The target is a bacterial TIGR04255 family protein.

Target sequence: MANKIPNKIPKKLRKEPLLEAVWEIRFTGRKPSVAELLPGLVFQALPNKYPNIVRLPSADIPAPIVEHDPKLRYVPKIRLEGGNQAVQIGEHVVSLSCRRPYSGWKTFSKGIRTVITIIRDTGLIDRLERFSLKYIDLIELNQPPSLSCLNLEIKMGGYKIDTRPVQLRTEIKEGDIIHIIQIVSPAEASIPGEPGRLLGVLLDIDSIRTMKENESWPDVESHLDDVHLSSKKMFFGLLTPETIAKLEPEYEEGQS

Starting minibinder sequence: MKLTKKEIKKLKKIVKKYLKFVKDTGYYRLPVDDDGEYLYFRFNPNFSIAFYELLKKLEKMEKE

Modelled complex:
Amino acid sequence: MANKIPNKIPKKLRKEPLLEAVWEIRFTGRKPSVAELLPGLVFQALPNKYPNIVRLPSADIPAPIVEHDPKLRYVPKIRLEGGNQAVQIGEHVVSLSCRRPYSGWKTFSKGIRTVITIIRDTGLIDRLERFSLKYIDLIELNQPPSLSCLNLEIKMGGYKIDTRPVQLRTEIKEGDIIHIIQIVSPAEASIPGEPGRLLGVLLDIDSIRTMKENESWPDVESHLDDVHLSSKKMFFGLLTPETIAKLEPEYEEGQS
Amino acid sequence: MKLTKKEIKKLKKIVKKYLKFVKDTGYYRLPVDDDGEYLYFRFNPNFSIAFYELLKKLEKMEKE
Repeated sequence: MANKIPNKIPKKLRKEPLLEAVWEIRFTGRKPSVAELLPGLVFQALPNKYPNIVRLPSADIPAPIVEHDPKLRYVPKIRLEGGNQAVQIGEHVVSLSCRRPYSGWKTFSKGIRTVITIIRDTGLIDRLERFSLKYIDLIELNQPPSLSCLNLEIKMGGYKIDTRPVQLRTEIKEGDIIHIIQIVSPAEASIPGEPGRLLGVLLDIDSIRTMKENESWPDVESHLDDVHLSSKKMFFGLLTPETIAKLEPEYEEGQS
Repeated sequence: MKLTKKEIKKLKKIVKKYLKFVKDTGYYRLPVDDDGEYLYFRFNPNFSIAFYELLKKLEKMEKE
């Protein structure tokens, strides 16, 4: 029997489990080096929004190592921070992240489109490879953490894996979107600027769309909402109805 | 890629700084096959794995 996706998807959760939302674009740059020029241009365009510039330790890794190792090619080198948001920039990557408090998709996607406009207009990017939306959530409803909060059952040789330590990773393709799903239980998380660690079930959904050869920036913008909706459906489909209820869902007026 | 002993030391320092950055800001950790050692994760987990693997390779090269 297949798991049932809820008939209605909440507009928001009052007990928001989100730790961080990340939009990421991967690309091939034109010469000269993207990582040397783009941070300054983004700062110039948005000097009050991301005023804190941080050079990451990855920036010191020699270019031949970064360029030729597929595990390192997309590591950011510079981070521009402001409030609960950051822009990260590497030779082949730009990302926008938002940690708590999350302002919702409308606001987050507006920020993404602003960043797109800025980096597109620099002329430094030659070819787009893929973009993604990554949502990292911590479900803190049970102590000890239990997979029973998820529409997920794992049995191993007659053992029910619900509170036992587990890490899993899987990929689910839905049309042009690949969801990379990682679940960790128990997971310890921290929130920057807050003391202590949180304990729960971590759910990391990275929803990726690979760019076709003839696609460009308008195609990123036109598919942004589709990738978000696909990610949201995956997230709520992985939660039990009991878990959704405990997170205090709000639904859209008029269609509820 | 061939590395001098000086280059190995420099790269180890860089990798340790990255892993410490993730440890200080990470969302979760997993034990590695060595008791009492943890690998911390944030952003793309593949970066933590890649940097940890690189560190172990550099440590082996330094001892040899």

All structures and outcomes here are computed predictions, not measurements, and real binding may differ.

Probably, R42D leaves the binder holding the target far more tightly, as modelled. In the starting design, this binder loop places an arginine near the target's R79, pairing like charges. Aspartate instead forms salt bridges with target R79 and R99, and the backbone of binder F43 gains a hydrogen bond to target Q88. Turning repulsion into attraction plausibly explains the gain, and R42D is carried forward.

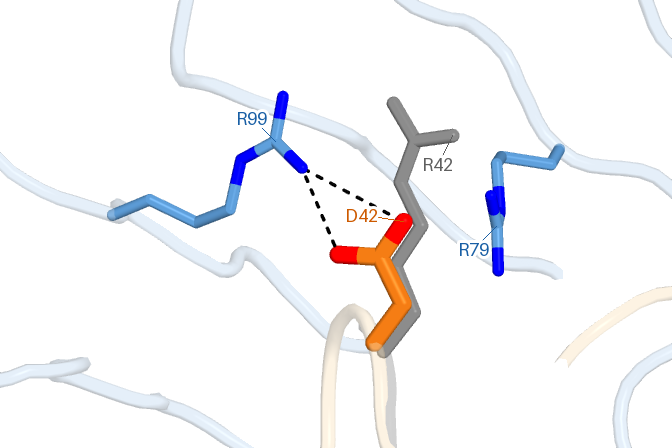
R42D beside target R79 and R99, with the old binder laid onto the new pose, the old side chain gray, the new one orange and target residues blue. Dashes in these pictures mark polar contacts in a single prediction; the text goes by what most predictions agree on, which may be fewer bonds.

The predicted verdict on Y18K is greatly reduced binding compared with the best design so far. The tyrosine, in the binder's first helix, rests against target L56 and P57. Lysine keeps only P57, and binder D42 loses its salt bridge to target R99. A slender, charged side chain seems a poor replacement for a ring on this nonpolar patch, so Y18 stays.

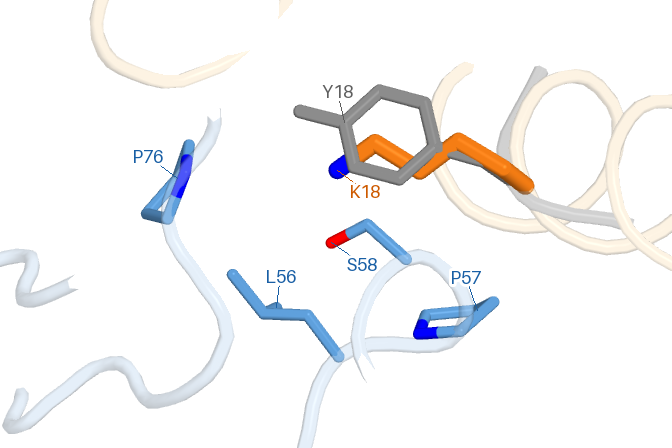
Y18K with target L56, P57, S58 and P76.

Were the binder to take on F21Y, the computed result would be essentially no change in binding. This first-helix phenylalanine contacts target V54, L56, P57 and R79, whereas tyrosine retains L56 and P57. The pose shifts, with binder Y27 trading hydrogen bonds to the target backbone for one to target E20. Gains and losses may cancel, and the candidate is set aside.

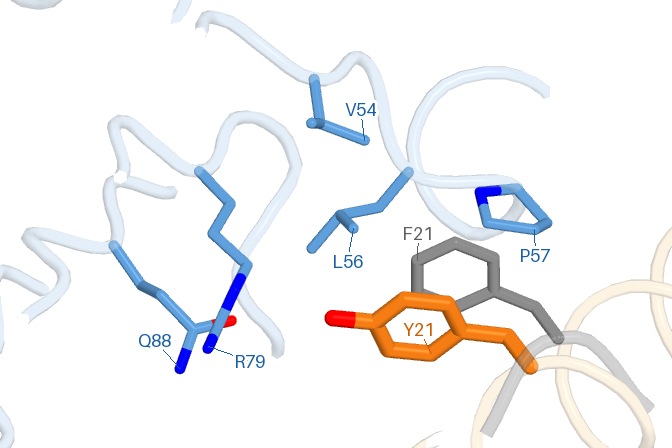
F21Y with target V54, L56, P57 and R79.

In short, the prediction for F47L is likely worse binding. In the binder's second helix, phenylalanine lies against target P76 and Q88, while leucine meets V75 and P76. Binder F21 also loses contact with target V54, L56 and P57, suggesting that the ring supports packing beyond its own site. F47 is retained.

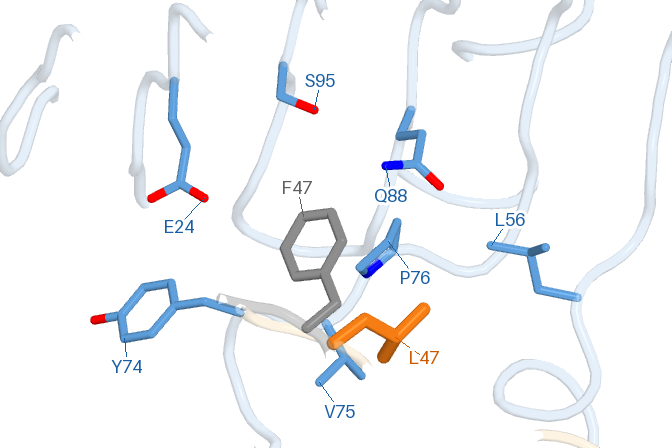
F47L with target residues including V75, P76 and Q88.

M1V is expected to leave binding about as it is. The binder's first residue only grazes target I65 and D69 as methionine, and settles against target H68 as valine. This chain end apparently contributes little either way, and the substitution is not adopted.

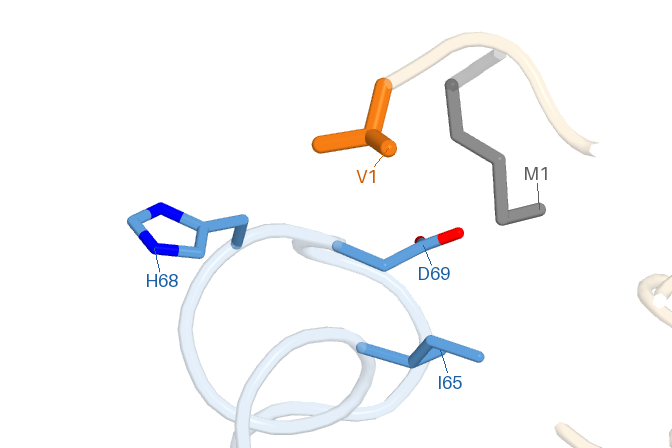
M1V with target I65, H68 and D69.

For F43G+E53K, predicted affinity is essentially unaltered. Glycine removes the binder loop's ring from a broad target surface that includes R79, A86 and R99, but its backbone keeps the hydrogen bond to target Q88 and adds one to E20. In the second helix, K53 replaces a salt bridge to target K71 with a pairing of like charges. New hydrogen bonds may offset these losses, although the separate effects are unknown. The pair is not kept.

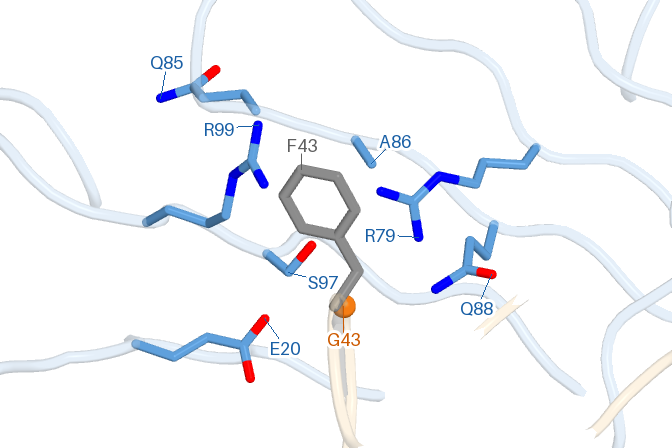
F43G with target residues including E20, R79, Q88 and R99.

In the model, N44W+P45W probably leaves the binder attached far less tightly. Binder N44, in the loop before the second helix, hydrogen bonds to target E24 and, through its backbone, to E20 and S97. Tryptophan offers only packing in their place. Next door, proline's contacts with target K134 and I136 give way to tryptophan's with Q182, V184, L202 and D204. Lost hydrogen bonds or added bulk could be responsible, and both substitutions are discarded.

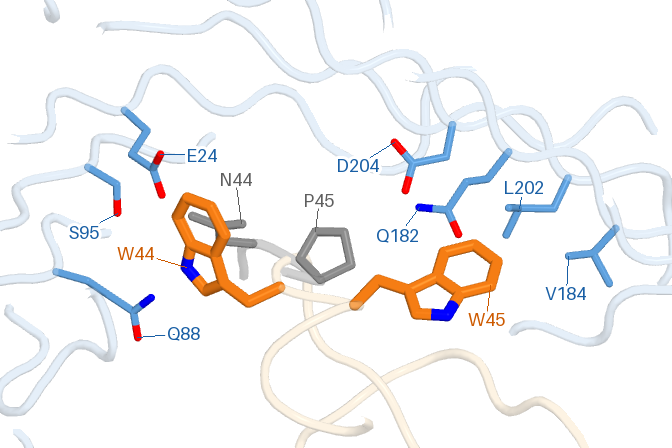
N44W+P45W with target residues including E24, S95, V184 and L202.

The computed verdict on R29Y+F43Y is roughly unchanged binding. On the binder's strand, Y29 exchanges a salt bridge with target E188 for a hydrogen bond, preserves the backbone pairing there and removes a positive charge near target R197. In the loop, Y43 covers much the same surface as phenylalanine. These look like even trades, and neither is carried forward.

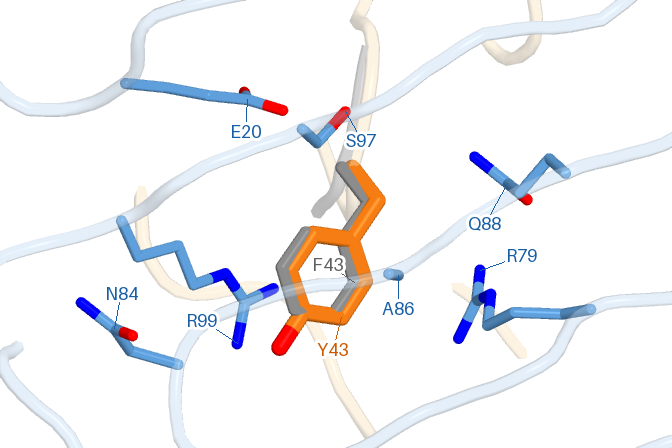
F43Y with target residues including R79, A86, Q88 and R99.

Were the binder to adopt F51M, the predicted result would be an improvement in binding. The second-helix phenylalanine touches target S58, I61 and V75. Methionine keeps I61 and V75, while binder Y18 takes up the contact with S58 and binder N46 gains a hydrogen bond to target E24. A flexible nonpolar chain may let its neighbors settle more comfortably. F51M joins R42D in the best design so far.

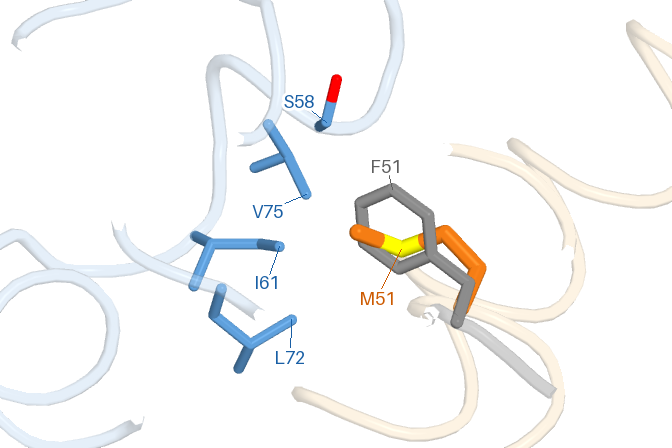
F51M with target S58, I61, L72 and V75.

The short version for G26S is likely no change in predicted binding. Glycine and serine alike merely brush target S190 from the loop before the binder's strand. Binder F21 loses contact with target R79 at no evident cost, and G26 stays.

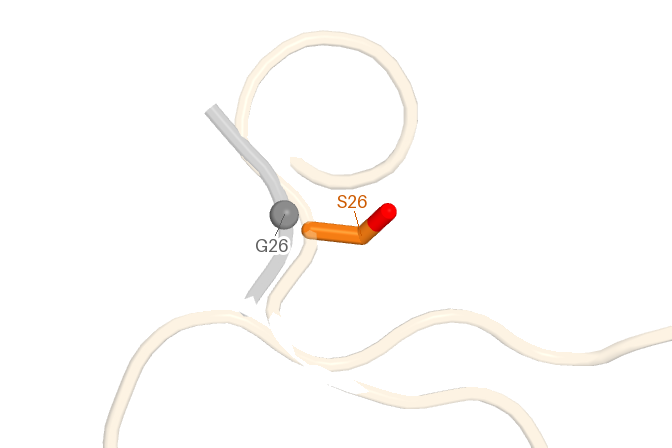
G26S, with no target residue near enough to be drawn.

N44S is expected to weaken binding. Serine gives up the asparagine's hydrogen bonds to target E20, E24 and S97 and its packing against V22, leaving only glancing contact. Binder N46 also loses its bond to target E24. Asparagine appears to have the reach and polar groups to anchor this loop, and it is retained.

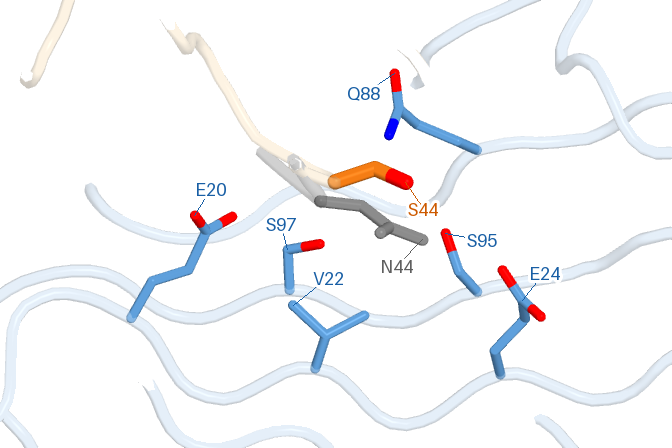
N44S with target residues including E20, V22, E24 and S97.

For F43G+N46E, modelled affinity is improved. Without its ring, binder position 43 gives up its packing and shifts its backbone hydrogen bonding from target Q88 to E20 and K134. In the second helix, E46 trades a hydrogen bond to target E24 for salt bridges with target R26 and K134, despite the nearby negative charge of E24. The bridges may drive the gain, perhaps helped by a more flexible loop, but no candidate tests N46E alone. Both substitutions enter the best design so far.

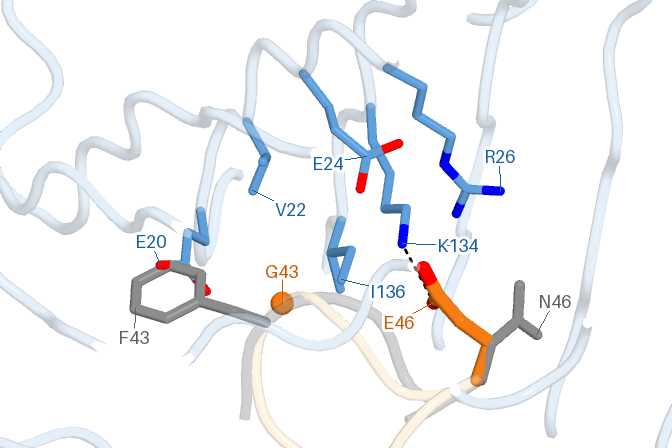
F43G+N46E near target E20, E24, R26 and K134, with the old binder laid onto the new pose.

Probably, P45D leaves predicted binding about as tight as before. At the start of the binder's second helix, proline now scarcely reaches target K134 and D204. Aspartate forms a salt bridge with K134 and a hydrogen bond to target Q182, but sits near the negative D204. Binder E46 meanwhile loses its bridge to K134, so the attraction seems merely relocated. P45 stays.

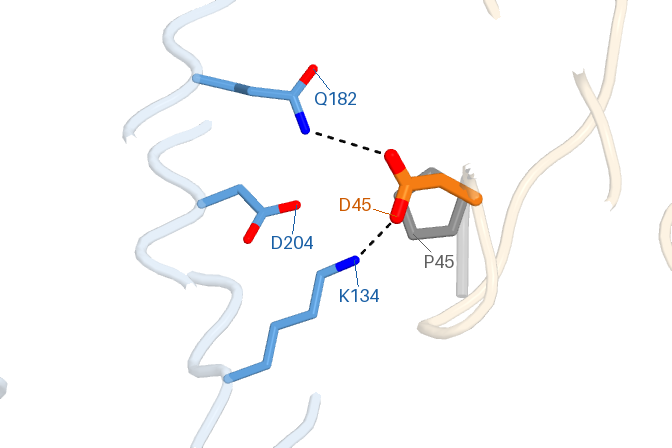
P45D with target K134, Q182 and D204.

The modelled verdict on Y27E+F47N is largely unchanged binding. On the binder's strand, glutamate loses tyrosine's contacts with target L19, E20 and I136, but gains a salt bridge to target R100 and keeps the backbone pairing with S190. Binder N47 holds on to target P76 while releasing Y74 and V75. The new bridge may compensate for lost packing, though the effects cannot be separated. The candidate is set aside.

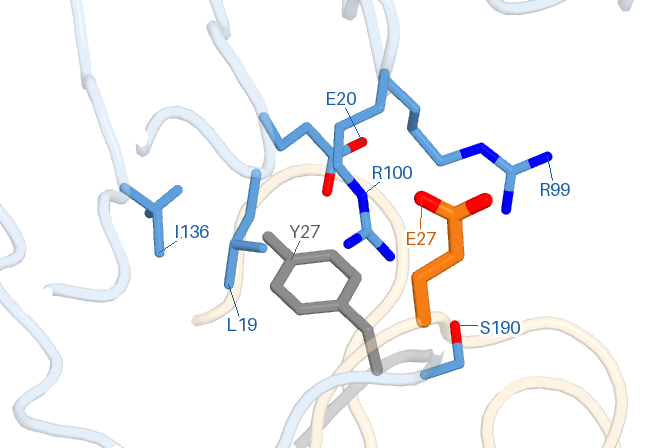
Y27E with target residues including L19, R99, R100 and S190.

Were the binder to carry Y27I, the expected result would be little change in binding. Isoleucine loses the tyrosine's hydrogen bond to target E20, yet still lies against L19, R99 and I136 and pairs with the backbone of S190. That pairing may matter more than the ring itself. The substitution is not adopted.

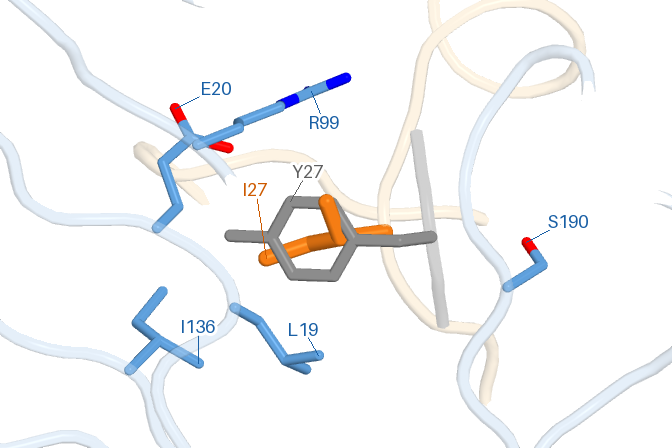
Y27I with target L19, E20, R99, I136 and S190.

In brief, the prediction for G26N is likely much worse binding. Glycine lightly touches target R99 and S190, and asparagine is just as loosely placed by S190 and R197, so direct contacts explain little. However, the flanking binder residues T25 and Y27 lose hydrogen bonds to target R99 and E20, respectively. Asparagine may distort a turn that earlier tolerates the smaller serine. G26 is retained.

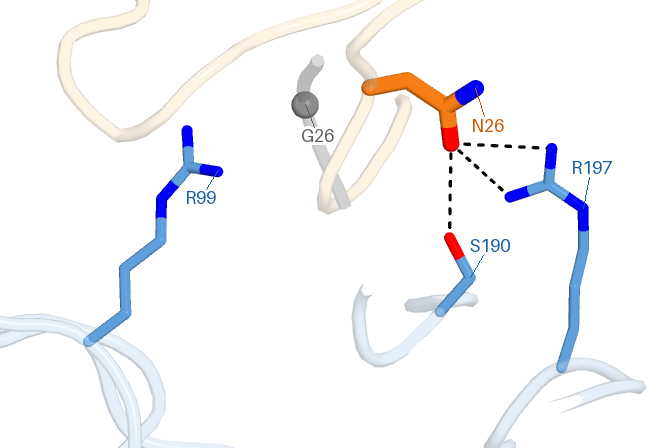
G26N with target R99, S190 and R197.

Y18W is expected to leave binding much as it is. Tryptophan keeps the tyrosine's contacts with target P57, S58 and V75 and extends to L56 and P76. Either aromatic ring seems sufficient for this patch, and Y18 stays.

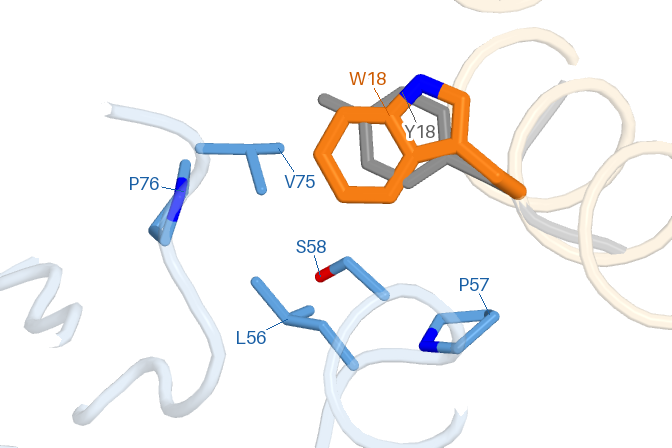
Y18W with target L56, P57, S58, V75 and P76.

For I49E, computed affinity is practically unaltered. This second-helix isoleucine has no consistent contact with the target, and glutamate only skims target Q182. The position probably lies at the margin of the interface, and the substitution is not kept.

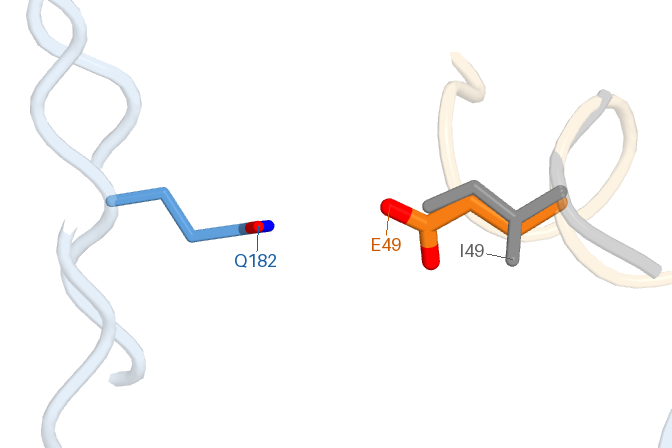
I49E with target Q182.

The best design overall carries R42D+F43G+N46E+F51M. It is predicted to bind far better than the starting design, and its interface is modelled with confidence.

Final sequence: MKLTKKEIKKLKKIVKKYLKFVKDTGYYRLPVDDDGEYLYFDGNPEFSIAMYELLKKLEKMEKE

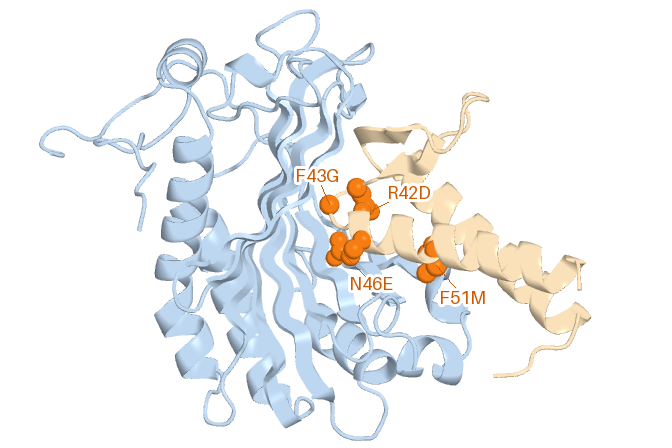
The final complex, with the target pale blue, the binder pale orange and the side chains that differ from the start shown as orange spheres.

The predictions favor a binder that meets the target's basic residues with acidic ones. Aspartate is preferred to arginine at binder position 42, near target R79 and R99. Its salt bridges are not among the final design's contacts, so removing repulsion may be the lasting benefit. Glutamate at 46, together with glycine at 43, suits target R26 and K134. Across the target's largely nonpolar surface around P57, I61 and V75, the predictions favor an aromatic ring at binder position 18, methionine at 51 and phenylalanine over leucine at 47, with phenylalanine or tyrosine at 21.

Asparagine is the favored loop anchor at binder position 44, while positions 27 and 29 pair with the target backbone at S190 and E188 and accept varied side chains. Position 26 fares best when small, as glycine or serine. The choices to avoid, by these predictions, are arginine at 42, lysine at 18, asparagine at 26, serine at 44, leucine at 47 and paired tryptophans at 44 and 45.